Side-chain changes in a minibinder against the glucokinase regulatory protein SIS domain

The starting design was a 68-residue minibinder that laid its first and third helices against a mostly helical face of the target, the SIS domain of Xenopus laevis glucokinase regulatory protein. All structures and binding effects described here were computed by a predictive model, and none was measured.

Target sequence: TATSLQKKGHLYILGWGTLGLVGIMDAVECVPTYQADWRDVRGFITGGYHSIENKEGDLSSLGPQFSISHEDFVKNVLPSVSETDTVLLIFTLDDDLNQIEKLVALVKEKTSNIQVICHATAGQYLPNSLKKTIPSIIGLTWPILFLEYEGAFIQKFQRELSTKWILDTVTSGAYTLRGK

Starting design: SERARRLFRIIFDYRLRQAYRFARTGRQRREVDRIRRAYERAARARSARREARLTRRVFFYHHYIALQ

A model of the two together, with the target as the first chain:
Amino acid sequence: TATSLQKKGHLYILGWGTLGLVGIMDAVECVPTYQADWRDVRGFITGGYHSIENKEGDLSSLGPQFSISHEDFVKNVLPSVSETDTVLLIFTLDDDLNQIEKLVALVKEKTSNIQVICHATAGQYLPNSLKKTIPSIIGLTWPILFLEYEGAFIQKFQRELSTKWILDTVTSGAYTLRGK
Amino acid sequence: SERARRLFRIIFDYRLRQAYRFARTGRQRREVDRIRRAYERAARARSARREARLTRRVFFYHHYIALQ
């Protein structure tokens, strides 16, 4: 990730569910925080604006710079992706792994720089087919401490929080190396 | 940039709603109100830097009270 930004490449963060919103939040923070170009780091979420309850509506109609769906990424951004760019996927093992495998295959046609933040519950394992195709994986496994009553609920917030911490470290590190 | 400010508004409003849903005490609600008012001041000033900071604040505060 830092290498891509150091070489003026781009970072694309694709998240599933509300983890996608965390990715978008981190990407947009870079602009005022580091006086960065919005094209440097972009976030995308499954379902786009329809996944977010908002009063602004679907901003995609205002132009491609507002596109945040995975479909828009594949259709409008991926054709321009090159080896200097990095694609970061953020998902859980409860997400649609077939969809993720298809997306990884499409991205590998454009760049080898695929990184993953994968959240799991104890006893879950990332399929070998994905493991073999992804050169860099950060796996987070949460213990089943509260599952008998609200474990899935608490786990959701812990996943979001840990994801934000990782993304903060990655983007701050990348921009520090650029001299920002 | 106007792109960043529009996106911050969407993200902030989402997290603000979640923070209000999880605030259980008067103190918690007052803090969420304080964050909301500070954001609206930043938005009137068109300060993307302050809007970003407050979007982070409401995100972390929401998670803080949800995990209590």

On the binder's first helix, Leu7, Phe8, Ile10, Ile11 and Tyr14 covered a largely nonpolar surface that included target Leu21, Met25, Val28, Tyr49 and Ile52. On its third helix, Phe59, Phe60, His62, His63, Ala66 and Leu67 lay along the target helix bearing Phe157, Leu161 and Lys164. Binder Arg6 formed a salt bridge with target Glu56, Arg15 with target Glu160, and Arg56 with target Glu29 and Asp168. Below, residues belong to the binder unless marked as the target's.

Trial 1 combined p.Arg3Ser and p.Phe60Trp, and predicted binding was weaker than for the starting design. Ser3 still touched target Gln65 and Phe66, but lost the arginine's contact with target Trp38 and its hydrogen bond to the target backbone. Trp60 did not hold the phenylalanine's place against target Leu161 and Lys164. Either loss could have mattered, and neither change was kept.

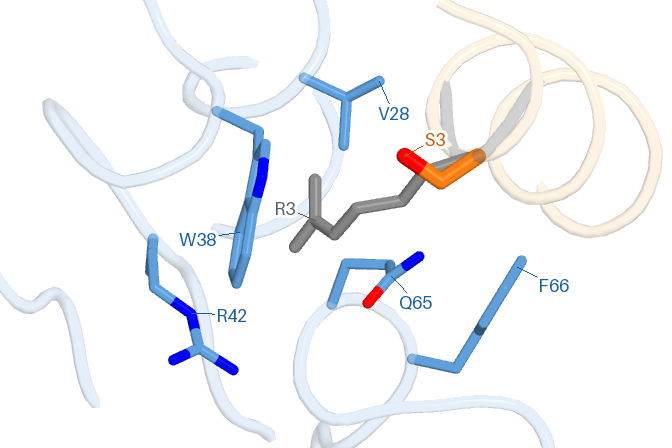
The p.Arg3Ser site, with the old side chain gray, the new one orange, and target residues including Trp38, Gln65 and Phe66 blue. Only one of the repeated predictions is pictured each time, with dashes for its possible hydrogen bonds; the text counts only contacts that most of the models share.

Trial 2 made p.Gln18Glu and p.Phe22Tyr in the first helix, with a slightly positive predicted effect. Position 18 had no stable contact before or after, and Tyr22 lay against target Phe153 and Phe157 as Phe22 had. The contacts did not explain the small gain. Both changes were carried forward into the best design so far.

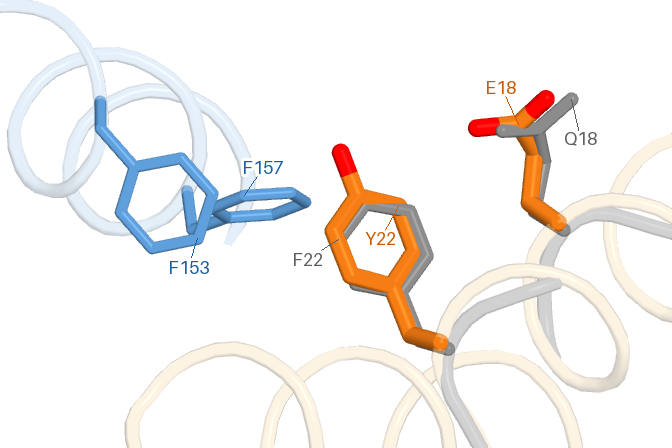
The p.Phe22Tyr and p.Gln18Glu sites, with target Phe153 and Phe157.

Trial 3 introduced p.Ala66Val near the end of the third helix, and predicted affinity increased greatly. Alanine had reached only target Phe157, whereas valine also met target Phe153. Its branched side chain probably filled space beside these aromatic rings and buried more nonpolar surface. The change was kept.

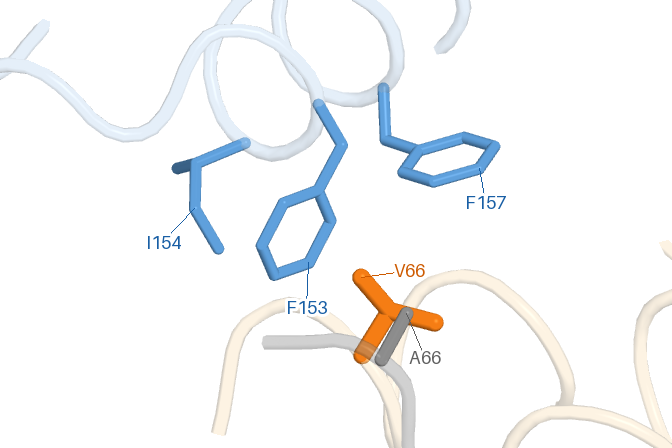
The p.Ala66Val site, with target Phe153, Ile154 and Phe157.

Trial 4 introduced p.Ala4Leu near the start of the first helix, and predicted affinity decreased greatly. Alanine had only grazed target Val28. Leucine packed against target Val28 and Val31, but neighbouring Arg3 lost target Trp38 and its hydrogen bond to the backbone of target Gln65. The added bulk may have displaced this end of the helix, and Ala4 stayed.

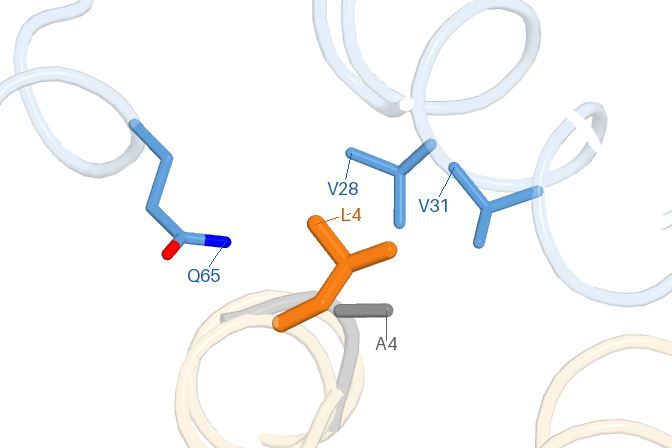
The p.Ala4Leu site, with target Val28, Val31 and Gln65.

In trial 5, p.Phe60Arg left predicted binding about the same. The ring had rested on target Leu161 and Lys164, while the arginine merely brushed target Asp168. This suggested that the ring's packing contributed little, and that Ser3 or the bulk of Trp60 lay behind the result of trial 1. Phe60 was retained.

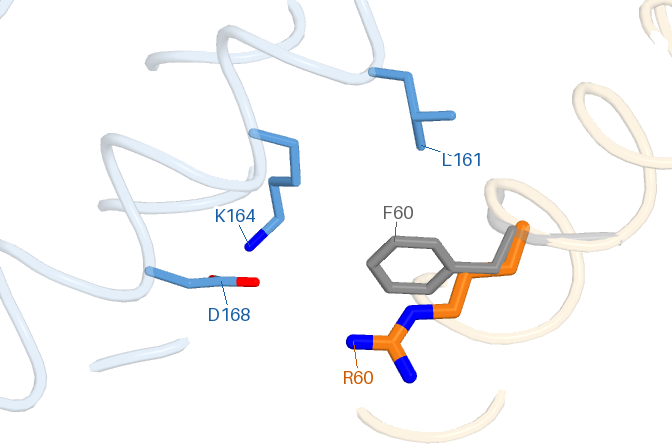
The p.Phe60Arg site, with target Leu161, Lys164 and Asp168.

Trial 6 paired p.Arg9Lys with p.Arg15Gln, and the predicted effect was roughly neutral. Lys9 preserved the positive charge beside target Glu56. Gln15 gave up the salt bridge to target Glu160, while a new one appeared between Arg17 and target Glu53. The original bridge was apparently either dispensable or compensated for. Neither change was kept.

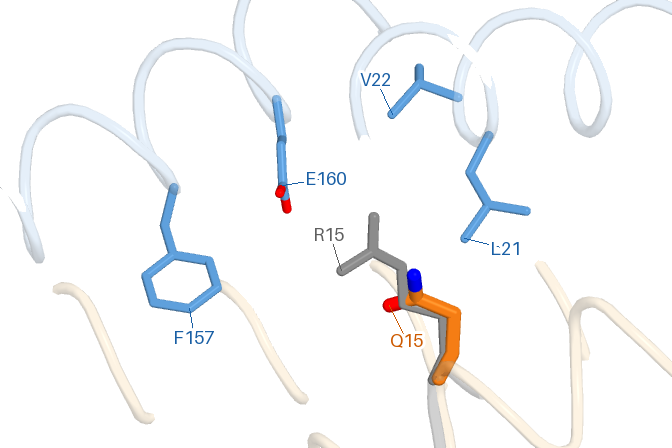
The p.Arg15Gln site, with target Leu21, Val22, Phe157 and Glu160.

With p.Phe8Met and p.Tyr22Glu in trial 7, predicted binding was weaker. Met8 held on to target Val28 and Glu29 but lost the ring's contact with target Pro32. Glu22 left target Phe157 and scarcely reached target Phe153, plausibly because a carboxylate is a poor partner for aromatic faces. The two effects could not be separated, and both changes were dropped.

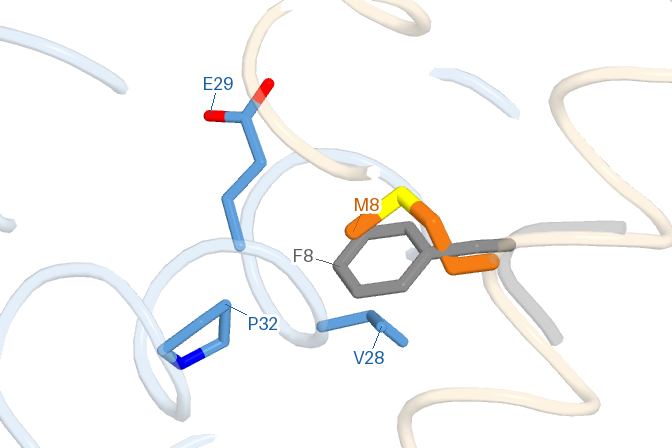
The p.Phe8Met site, with target Val28, Glu29 and Pro32.

Trial 8 made p.His62Leu and p.His63Phe in the third helix, a pair expected to reduce affinity. Both new side chains still touched target Phe157. Phe63, however, could not supply the histidine's hydrogen bond to target Glu160, and it also lost target Leu161. That made position 63 the likelier cause, though it was not tested alone. The pair was set aside.

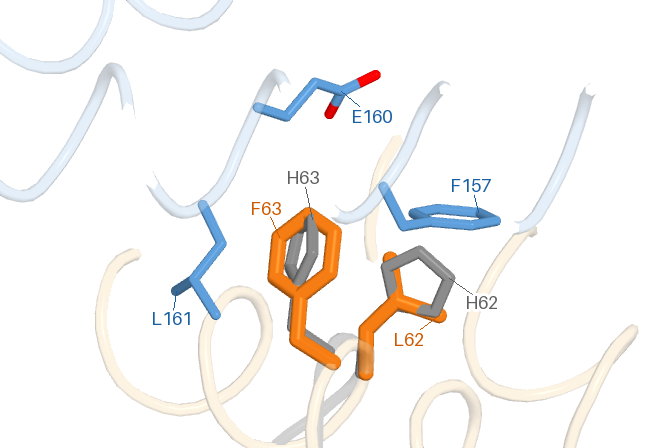
The p.His63Phe and p.His62Leu sites, with target Phe157, Glu160 and Leu161.

Trial 9 combined p.Arg15Tyr and p.Tyr22Val, and predicted affinity hardly moved. Tyr15 replaced the salt bridge to target Glu160 with a hydrogen bond and added packing against target Leu21. The shorter Val22 only skimmed target Phe153 and Phe157. A gain and a loss may have cancelled, or both may have been small. The best design so far was unchanged.

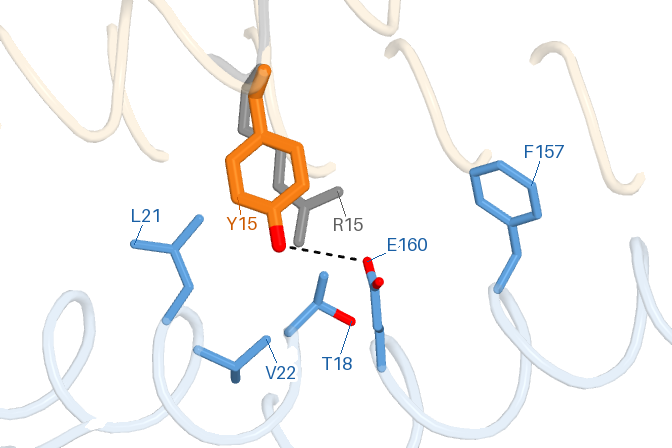
The p.Arg15Tyr site, with target residues including Leu21, Val22 and Glu160.

For p.Arg17His with p.Arg56Tyr in trial 10, the predicted effect was strongly negative. Arg17 had hydrogen-bonded to the backbone of target Glu53, and Arg56 had paired with target Glu29 and Asp168. The altered binder could not be placed reliably, so there were no new contacts to interpret. Removing polar anchors from both helices at once was a possible cause. Both arginines stayed.

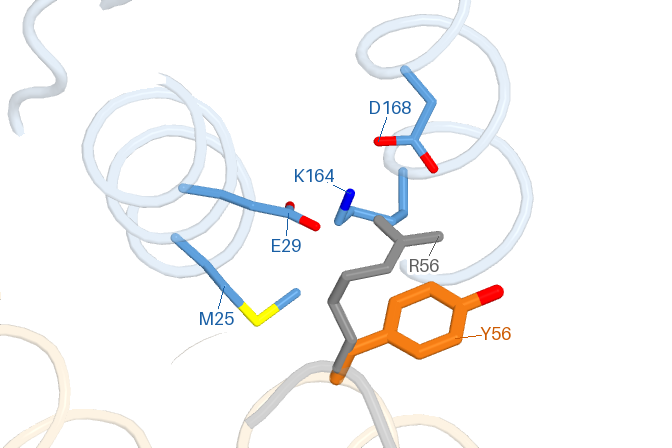
The p.Arg56Tyr site, with target Met25, Glu29, Lys164 and Asp168.

Trial 11 brought together p.Arg15Tyr and p.His62Leu, and predicted binding was stronger. Tyr15 exchanged the salt bridge to target Glu160 for packing against target Leu21 and Met25, while Leu62 offered target Phe157 a more hydrophobic partner than histidine. Better nonpolar burial was a reasonable explanation, although neither change could take sole credit. Their earlier partners, Val22 and Phe63, may have masked a benefit. Both changes were carried forward.

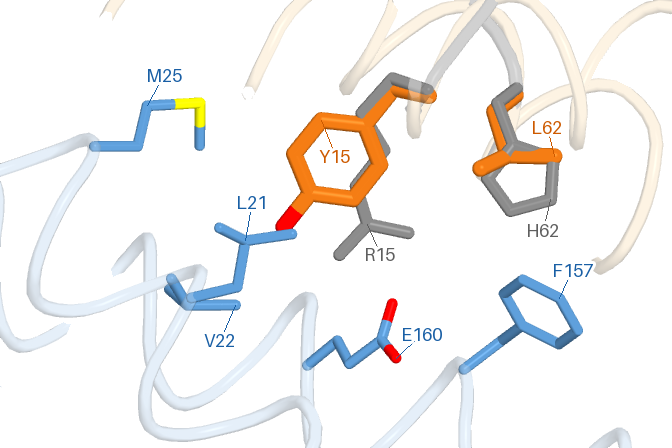
The p.Arg15Tyr and p.His62Leu sites, with target residues including Leu21, Met25 and Phe157.

In trial 12, p.Tyr14Ala and p.Val66Tyr made predicted binding much weaker. Ala14 could hardly reach target Leu21 and Ile52, which the ring had covered. Tyr66 packed against target Phe153, Ile154 and Phe157 and hydrogen-bonded to the backbone there, but Tyr22 lost target Phe153 and Leu67 lost target Ile154. A gap at one site, crowding at the other, or both could have been responsible. Neither change was kept.

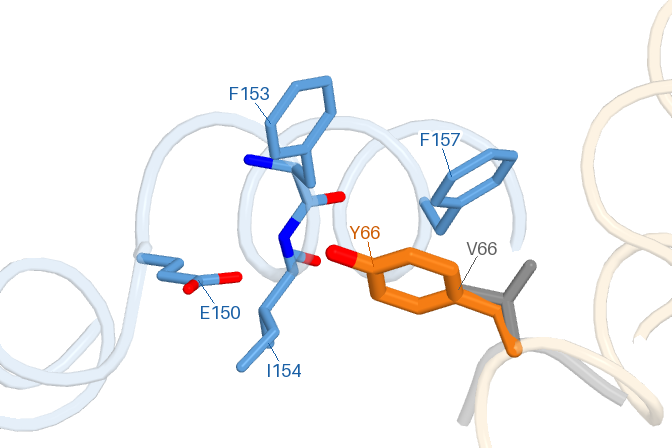
The p.Val66Tyr site, with target Glu150, Phe153, Ile154 and Phe157.

Trial 13 restored two starting residues through p.Tyr22Phe and p.Leu62His, and predicted affinity decreased. Position 22 still met target Phe153 and Phe157, and position 62 still met the latter, so their own contacts offered no explanation. Elsewhere, Tyr14 lost target Ile52 and Tyr15 lost target Met25, perhaps reflecting a small shift in how the binder sat. Tyr22 and Leu62 remained.

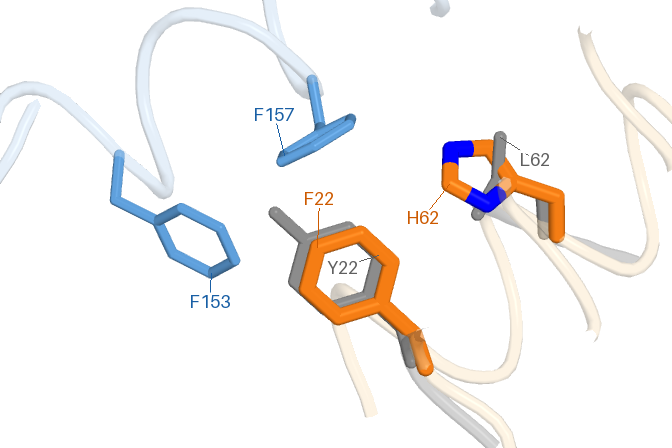
The p.Tyr22Phe and p.Leu62His sites, with target Phe153 and Phe157.

Trial 14 paired p.Tyr14Trp with p.Phe59Ala and was expected to reduce affinity sharply. Trp14 kept the tyrosine's partners and added target Thr18. Ala59 made no lasting contact where phenylalanine had spanned target Met25, Glu160, Leu161 and Lys164. Emptying this central site between two target helices seemed the likelier cause, though the tryptophan could have contributed. The pair was discarded.

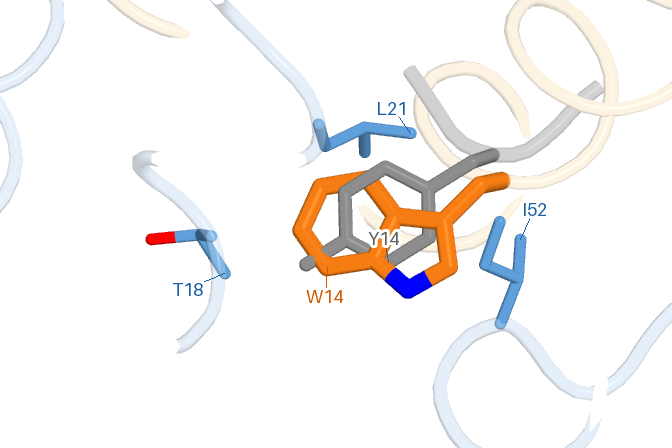
The p.Tyr14Trp site, with target Thr18, Leu21 and Ile52.

Trial 15 tested p.Arg49Tyr in the third helix, and the predicted effect was negative. In the best design so far, Arg49 hydrogen-bonded to the backbone of target Pro32. Tyrosine packed against that proline without making the bond, which suggested that a long, flexible donor suited this edge better than a ring. Arg49 was retained.

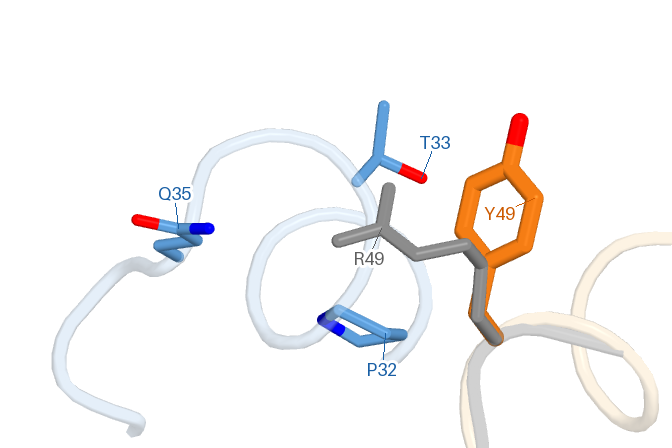
The p.Arg49Tyr site, with target Pro32, Thr33 and Gln35.

After p.Tyr22Ile in trial 16, predicted binding was essentially unchanged. Isoleucine kept the contact with target Phe153 and gave up target Phe157, which several third-helix residues already covered. A sizeable aliphatic side chain therefore seemed about as suitable here as tyrosine. The change was not carried forward.

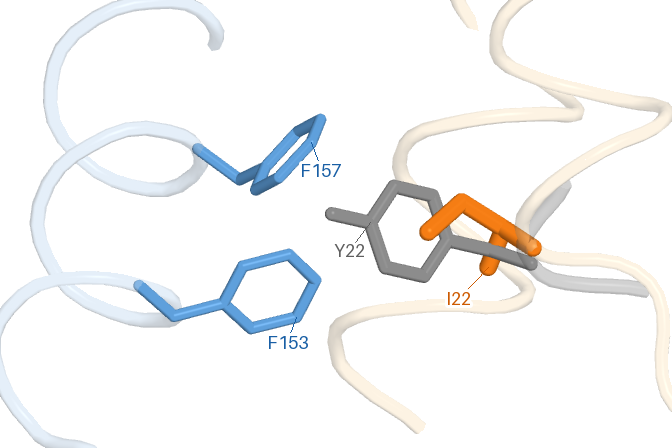
The p.Tyr22Ile site, with target Phe153 and Phe157.

Trial 17 made p.Arg56Asn, and predicted affinity decreased slightly. The salt bridges to target Glu29 and Asp168 gave way to hydrogen bonds with target Glu29 and Lys164 and packing against target Met25. These contacts, along with the removal of a positive charge near target Lys164, probably made up for much of the loss. Arg56 stayed.

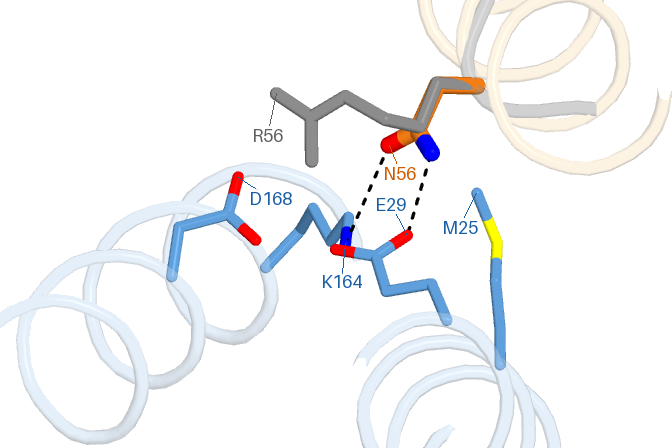
The p.Arg56Asn site, with target Met25, Glu29, Lys164 and Asp168.

Trial 18 combined p.Tyr15Trp and p.Leu67His, with no appreciable predicted effect. The larger ring at position 15 added target Val22 and Glu160 to its partners. His67 kept target Phe157 and Gln158 but lost target Ile154, and Val66 lost target Phe153. Wider packing at one site may have offset thinner packing at the other. Neither change was kept.

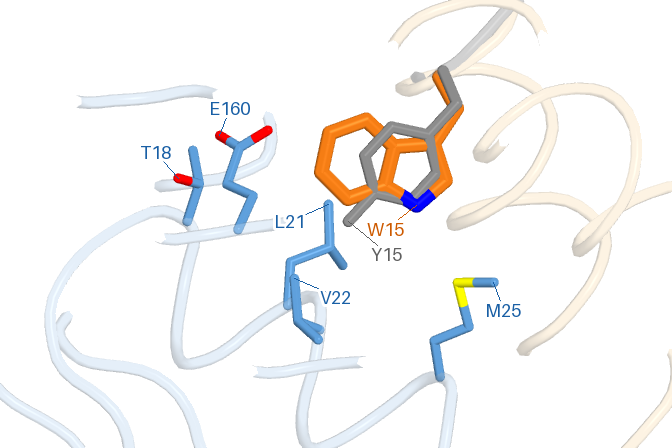
The p.Tyr15Trp site, with target residues including Leu21, Val22, Met25 and Glu160.

In trial 19, p.Leu7Met and p.Arg49Trp gave weaker predicted binding. Met7 stayed on target Val28 but traded target Tyr49 for target Phe66, while Arg6, Arg9 and Ile10 each lost some packing. Binder Trp49 rested on target Pro32 without the backbone hydrogen bond. That echoed trial 15, although the methionine may have added to the cost. Both changes were dropped.

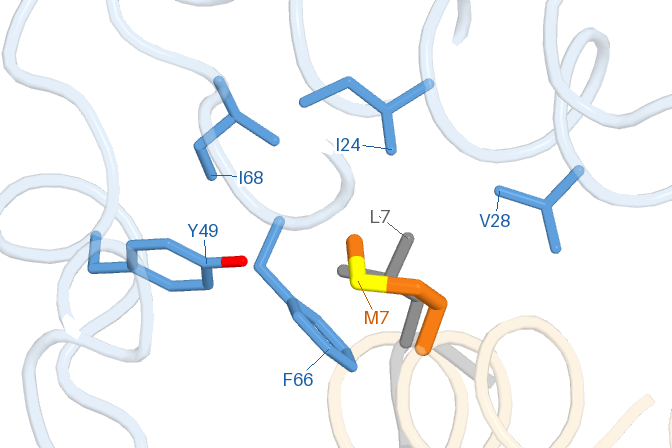
The p.Leu7Met site, with target residues including Val28, Tyr49 and Phe66.

The best design overall was the one from trial 11, carrying p.Arg15Tyr, p.Gln18Glu, p.Phe22Tyr, p.His62Leu and p.Ala66Val. Its predicted binding was much stronger than that of the starting design, and its interface was modelled with confidence. In this model Glu18 formed a salt bridge with target Lys156, a contact not seen when the change was first made.

Final design: SERARRLFRIIFDYYLREAYRYARTGRQRREVDRIRRAYERAARARSARREARLTRRVFFYLHYIVLQ

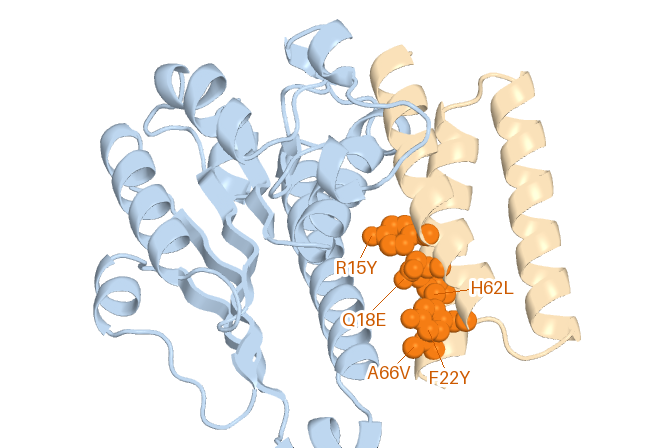
The whole final complex, with the target pale blue, the binder pale orange, and the side chains that differ from the start as orange spheres.

Taken together, the predictions favored close hydrophobic coverage of two adjoining target surfaces. Around target Phe153 and Phe157, valine at position 66 gave the only large gain traceable to a single change, and it was accompanied by Leu62, Leu67 and either tyrosine or isoleucine at 22. Around target Leu21, Met25, Val28 and Ile52, the interface rested on Leu7, Phe8, Ile10, Ile11 and aromatic rings at 14 and 15, with Phe59 reaching between the target helices. Support for most of these came from paired changes, and positions 10 and 11 were never varied.

Among polar groups, the predictions favored keeping Arg3 and Arg49 bonded to the target backbone, His63 bonded to target Glu160, and a hydrogen-bonding side chain at 56, with arginine slightly ahead of asparagine. Position 60 tolerated arginine in place of its ring. The predictions disfavored leucine at 4 and aromatic rings at 49. On the less certain evidence of pairs, they also disfavored alanine at 14 or 59, glutamate at 22, tyrosine at 66, and replacing Arg17 and Arg56 together. Added bulk appeared to help predicted binding only where it fitted without dislodging important neighbouring contacts.